Side-chain replacements in a minibinder against a MarR family regulator

The target was a MarR family transcriptional regulator from Alphaproteobacteria, possibly a single domain of the full protein.

Target sequence: MDNDKNNQPSKLNDPTLFTFFNEIGIIDQLARTAFERVLPKGLTVPQFSVLNHFVRLGGPRTPAQLANSFQVSRATMTNTLKRLDDAGFIVAERDPNDGRSKKIDITQSGRDIREVAVGSLMPLLAEMSTRFDLSAIATLIPTLQAVRIELDNSRELAGEVAARQKDQ

The binder was a helical miniprotein of 85 residues.

Starting sequence: SLAEAAAIVDRIKSSDEFDELVETFVDTYRARHGDDAAGDDAAFRAALRKIITFMAQVIVYLYGGDNDDYLDLLKRYVRRYLASQ

Backbone model:
């Protein structure tokens, strides 16, 4: 086995951004997998998040408003909303004041399954709270938020770089 | 706001109902696992208060700041956690 990977980092800064994004991706996948094992069958984390949004903040909302609230593409949000609609957890109605937009709202079935989901998640979250160093995690939150804000402000960067490469 | 959520959690923590939840958990846990389960009483109660406080924080986050049912919700979720123990 290659022990060099476990001894010392040779340069702390060289892979830092790549390592940071890689750890976030792995943590996100592991957390989603854990949550979806206890969530009601077929309910994903994005679906739960949308239902929770309506319980916390109310509706109705348009797909554009939801995509913006969750910082995901319109296509991603449309897919999540379709799955929720197919399950009967939301309704989509044409806006009578704007025939091209739809108003999304949660159904009673959606409220009920969200309550089931919270009940399934709470024991898992309680166990995690005893195993994680929550104080250490809390010190990371400002840095994570700063990176999120910068990525949000720089959405055009990748497109600009790609365009330059093609123009060569 | 974060300040409003913290104030709500502080009120829950100082309530008689919170103390009753801790004692109910302790009593039920020991009835299932024996009187010696969980070791030192003071340490066990302190750990439970931390867990139940965390659950209150999650509930206030998930339901928002205008929900009058926080203690009833907390009681329900503490019971579910206890059932899993």
């Amino acid at each position: 086995m290659d022990n060099d990977k476990n001894n010392q980092p040779s340069k702390l800064n060289d892979p830092t951004l790549f390592t940071f994004f890689n750890e976030i991706g792995i943590i996100d996948q592991l957390a989603r997998t854990a949550f979806e094992r206890v969530l009601p069958k077929g309910l994903t984390v994005p679906q739960f998040s949308v239902l929770n949004h309506f319980v916390r903040l109310g509706g109705p909302r348009t797909p554009a408003q939801l995509a913006n609230s969750f910082q995901v593409s319109r296509a991603t949000m449309t897919n999540t909303l379709k799955r929720l609609d197919d399950a009967g957890f939301i309704v989509a109605e044409r806006d009578p004041n704007d025939g091209r937009s739809k108003k999304i709202d949660i159904t009673q079935s959606g409220r009920d399954i969200r309550e089931v989901a919270v009940g399934s998640l709470m024991p898992l979250l309680a166990e995690m709270s005893t195993r994680f160093d929550l104080s250490a995690i809390a010190t990371l939150i400002p840095t994570l938020q700063a990176v999120r804000i910068e990525l949000d402000n720089s959405r055009e960067l990748a497109g600009e770089v790609a365009a330059r490469q093609k123009d060569q | 706001s974060l300040a409003e959520a913290a104030a709500i959690v502080d009120r829950i923590k100082s309530s008689d109902e919170f103390d009753e939840l801790v004692e109910t958990f302790v009593d039920t846990y020991r009835a299932r696992h024996g009187d010696d389960a969980a070791g030192d009483d003071a340490a066990f109660r302190a750990a439970l208060r931390k867990i139940i406080t965390f659950m209150a924080q999650v509930i206030v986050y998930l339901y928002g700041g205008d929900n009058d049912d926080y203690l009833d919700l907390l009681k329900r979720y503490v019971r579910r956690y206890l059932a899993s123990q």

The site was a helical surface formed by target N52, V55 and R56 and the stretch from R114 to L134. All structures and binding effects described here came from computation, not measurement. Each variant was built from, and compared with, the best design so far, called the parent sequence.

Variant 1. The takeaway for F54L and L62N was that predicted binding deteriorated sharply. In the parent sequence, these helix 3 residues both met the target: F54 lay against its L125, A126 and S129, while L62 packed on its V118 and made a backbone hydrogen bond to its R114. The variant had no reliable bound pose. Shrinking one hydrophobic side chain and making the other polar probably removed needed packing, though their shares could not be separated.

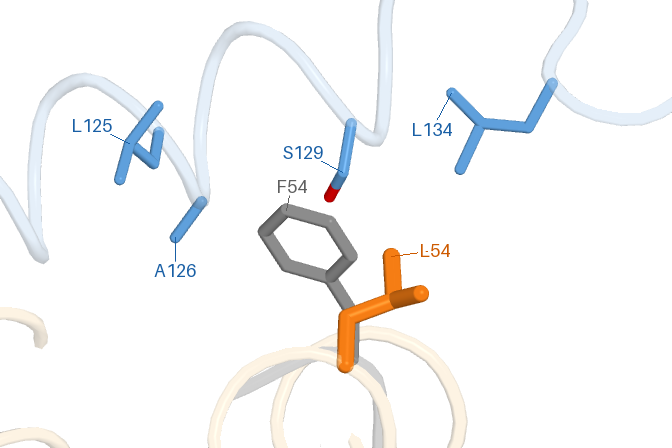
F54L, laid onto the parent's pose near target L125, A126, S129 and L134, with the old side chain gray, the new one orange and target residues blue. In every panel, a dashed line is a polar contact in that particular model; the text follows the consensus of the predictions, so the two can differ.

Variant 2. After Y61Q and L62I, the binder showed a large loss in predicted affinity, and its placement became uncertain. Binder Y61 had made a backbone hydrogen bond to target R56, which glutamine could in principle also make. Isoleucine kept position 62 hydrophobic, so the loss may have reflected its different branching beside target V118, the missing ring at 61, or both.

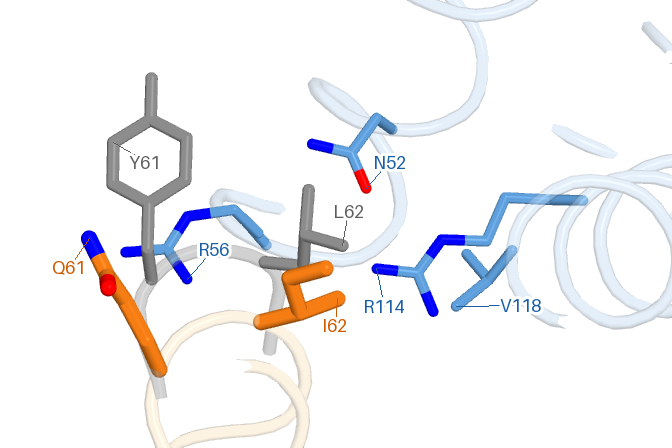
Y61Q and L62I with target N52, R56, R114 and V118.

Variant 3. Swapped into the parent sequence, E20D and Y77K severely impaired modelled binding, leaving no dependable pose. E20, in binder helix 2, had no steady target contact. Y77, in helix 4, had hydrogen-bonded to target E115 and covered V118, G119 and M122. It was the likelier cause, since lysine could pair with a glutamate but would be a poor cover for that nonpolar patch.

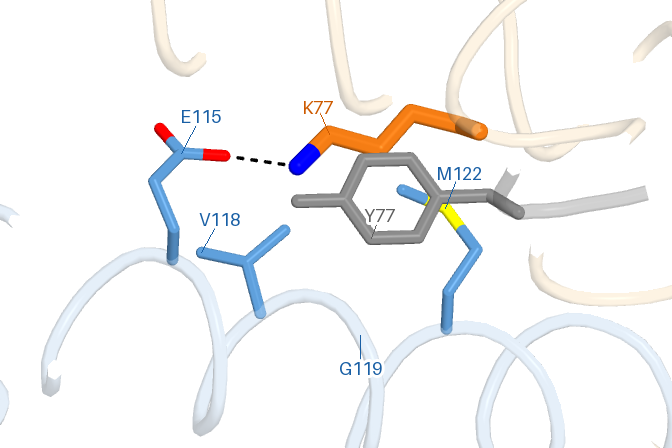
Y77K with target E115, V118, G119 and M122.

Variant 4. For predicted binding, Y63V and Y81K were strongly detrimental. Binder Y63 had packed on target R114 and E115, hydrogen-bonding to the latter. Binder Y81 had lain across target P123, A126 and E127, with a hydrogen bond to E127. The variant could not be placed with confidence, perhaps because two broad rings and their hydroxyls were removed at once.

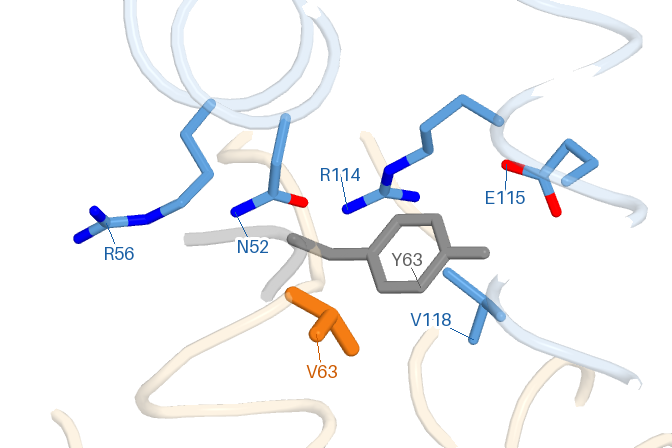
Y63V, laid onto the parent's pose, with target N52, R56, R114, E115 and V118.

Variant 5. G64L and Q85E were expected to lower affinity. Binder G64, in a loop, had only grazed target R56, and the terminal Q85 had hydrogen-bonded to target E127. No trustworthy pose emerged. Leucine may have strained a turn suited to glycine, or the new glutamate may have been repelled by E127.

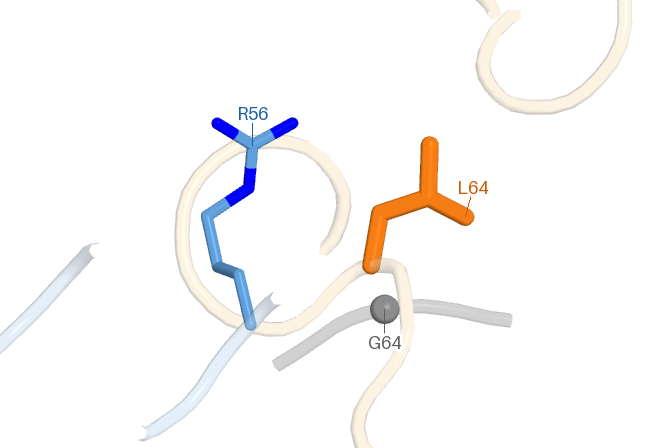
G64L with target R56.

Variant 6. The predicted binding outcome for I51V and V58L was a gain. Both lay in binder helix 3. I51 had packed on target T130, and the smaller V51 reached A126 as well. V58 had contacted target M122, and the longer L58 added L125. Redistributing hydrophobic bulk apparently improved the fit along the target helix. Both replacements entered the parent sequence.

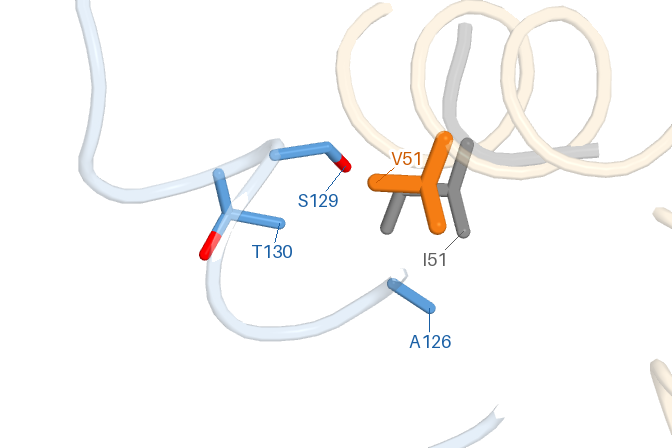
I51V with target A126, S129 and T130.

Variant 7. With Y61N and L62R, the takeaway was a steep deterioration in predicted binding. In the parent sequence, Y61 packed against target R56 besides bonding to it, and L62 still covered target V118. The variant had no convincing pose. Arginine at 62 would have brought positive charge close to target R56 and R114, although, as in variant 2, the ring at 61 was also gone.

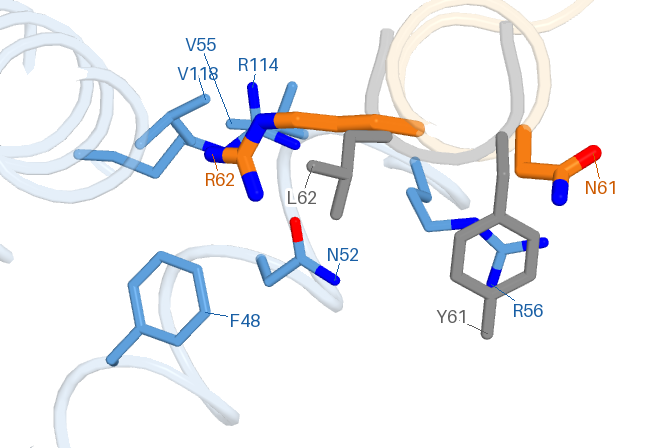
Y61N and L62R, laid onto the parent's pose, with target F48, N52, V55, R56, R114 and V118.

Variant 8. After Y61E and Y63W, the binder showed a loss in computed affinity. Binder E61 kept the backbone bond to target R56 but not the packing. W63 spread over target R114, E115 and V118 without tyrosine's hydrogen bond to E115. Binder Y77 gained a bond to the backbone of target E115, but binder M55 lost target A126 and binder L58 lost target L125. The bulkier ring may have shifted helix 3.

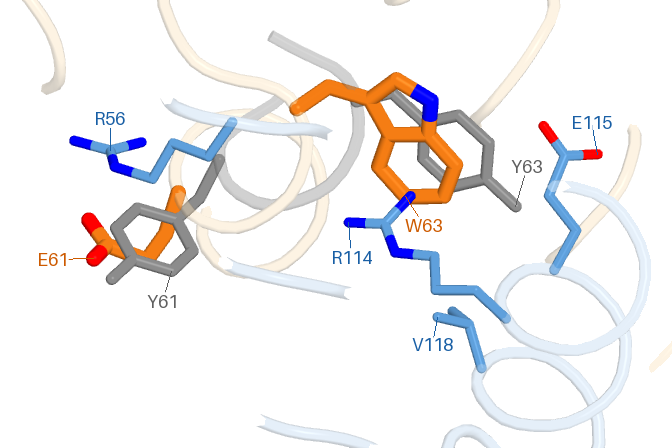
Y61E and Y63W with target R56, R114, E115 and V118.

Variant 9. Introduced into the parent sequence, I59L and Y81F impaired predicted binding. Position 59, in binder helix 3, packed on target M122 before and after. F81 kept target P123 and A126 but lost both the packing and the hydrogen bond with E127. That pointed to the missing hydroxyl, without excluding an effect of L59.

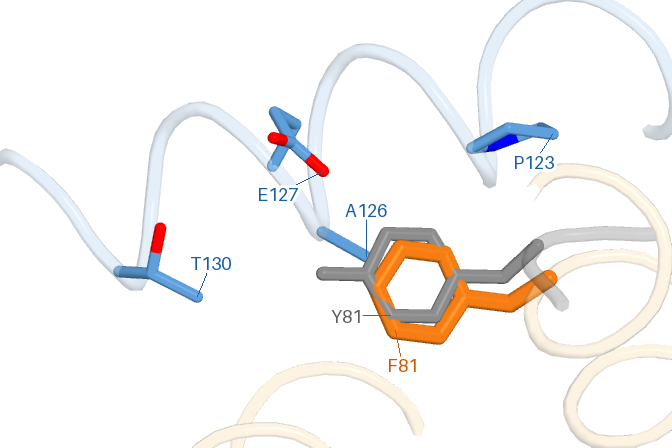
Y81F with target P123, A126, E127 and T130.

Variant 10. For modelled binding, Y63D and S84H were roughly neutral. D63 gave up tyrosine's contacts with target E115 and only brushed target V55, R56 and R114. In helix 4, H84 packed on target P123, which serine had scarcely reached, and binder L62 gained a backbone bond to target N52. These gains may have offset the loss, or Y63 may have contributed little. Neither replacement was kept.

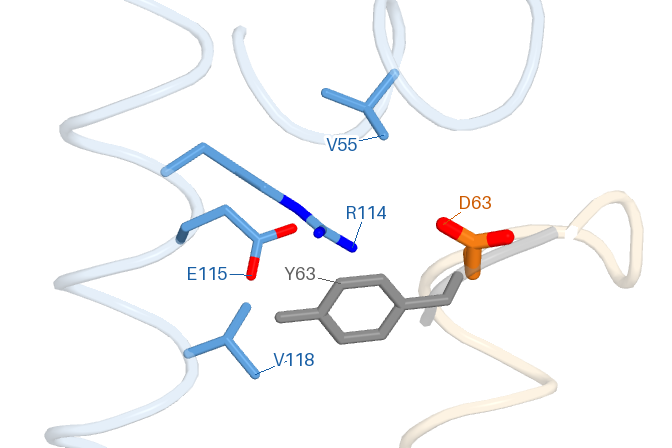
Y63D with target V55, R114, E115 and V118.

Variant 11. A5E and R80A were expected to raise affinity. In binder helix 1, A5 had made no steady contact, whereas E5 just reached target R56. In helix 4, R80 had packed on target G119, whereas A80 only skimmed P123. Such faint contacts did not explain the gain, though attraction to R56 or removal of a long, flexible side chain might have helped. Both replacements were carried forward.

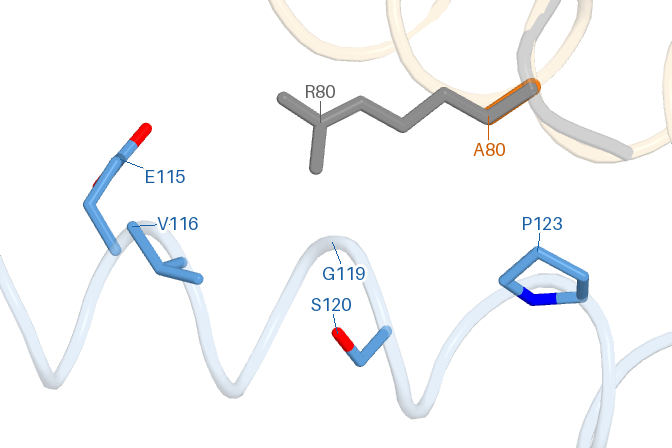
R80A with target E115, V116, G119, S120 and P123.

Variant 12. The computed binding outcome for F54Y and Y77W was a large loss. Binder Y54 kept target L125 and S129 but lost A126. Binder W77 kept target V118 and M122 but lost G119 and the hydrogen bond to E115. Both remained aromatic, so exact ring size and hydroxyl placement appeared to matter at one or both positions.

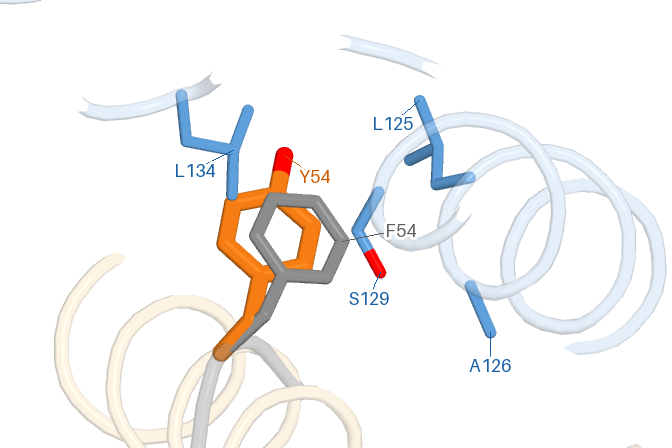
F54Y with target L125, A126, S129 and L134.

Variant 13. The takeaway for I59T and R76K was that predicted binding improved. Binder I59 had packed on target M122, and R76, in helix 4, had formed a salt bridge with target E115. T59 and K76 made only glancing contact with the same partners. The contacts did not account for the gain, but it suggested that neither original interaction was essential. Both replacements joined the parent sequence.

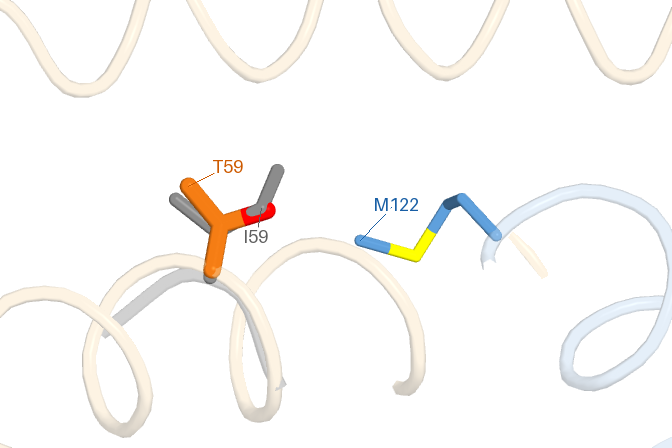
I59T with target M122.

Variant 14. After Y61F and Y81H, the binder showed a loss in predicted affinity. Binder F61 retained both the backbone bond and the packing with target R56. H81 contacted only target A126, where tyrosine had also covered P123 and E127. The smaller ring at 81 was therefore the more plausible cause.

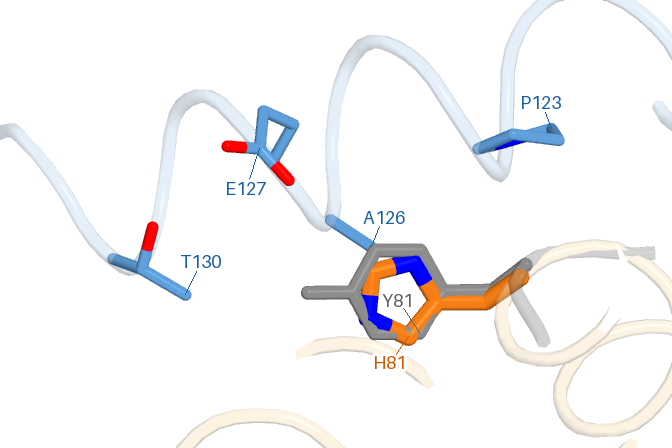
Y81H with target P123, A126, E127 and T130.

Variant 15. Placed in the parent sequence, E5I and Q85S weakened modelled binding. Binder E5 had lightly touched target R56, and Q85 had hydrogen-bonded to target E127. Neither I5 nor S85 held a steady contact. Isoleucine lacked the charge and serine probably lacked the reach, so either could have contributed.

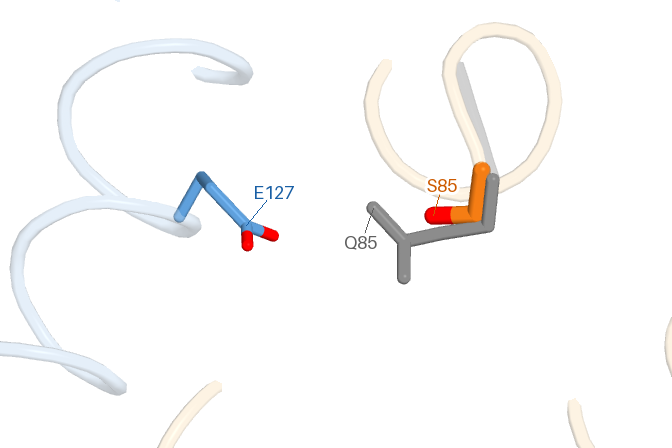
Q85S with target E127.

The best design was variant 13, carrying A5E, I51V, V58L, I59T, R76K and R80A. Its predicted binding was far better than that of the starting design, and its interface was modelled with confidence.

Final sequence: SLAEEAAIVDRIKSSDEFDELVETFVDTYRARHGDDAAGDDAAFRAALRKVITFMAQLTVYLYGGDNDDYLDLLKKYVRAYLASQ

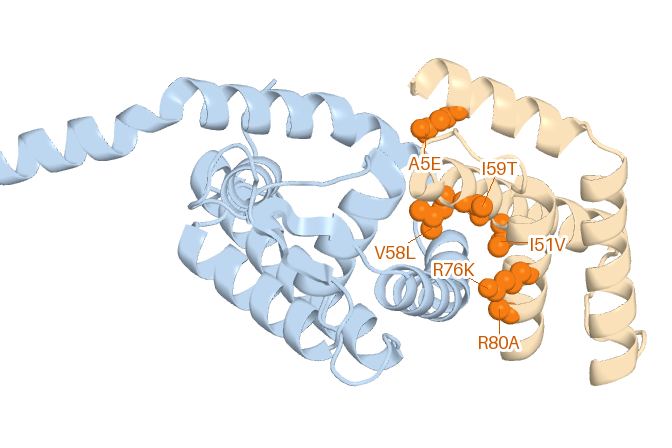
The final complex, with the target pale blue, the binder pale orange and side chains differing from the start shown as orange spheres.

The predictions favored a closely fitted hydrophobic face on binder helix 3, with V51, F54, M55, L58 and L62 running along the target from T130 through A126, L125 and M122 to V118. They favored tyrosines at binder 77 and 81, the first covering target V118, G119 and M122 while bonding to E115, the second spanning target P123, A126 and E127. At the edges, they favored an aromatic ring at binder 61 against target R56 and glutamine at 85 bonding to target E127.

Binder Y63 bonded to target R114 and E115 in the final model, but appeared more negotiable. Glutamate at binder 5 and smaller side chains at 59, 76 and 80 accompanied predicted gains. The changes to avoid were replacing L62, especially with a polar or charged residue, altering the rings at 54, 77 and 81, and putting an acid beside target E127. Because every variant carried two replacements, each single-position preference remained an inference.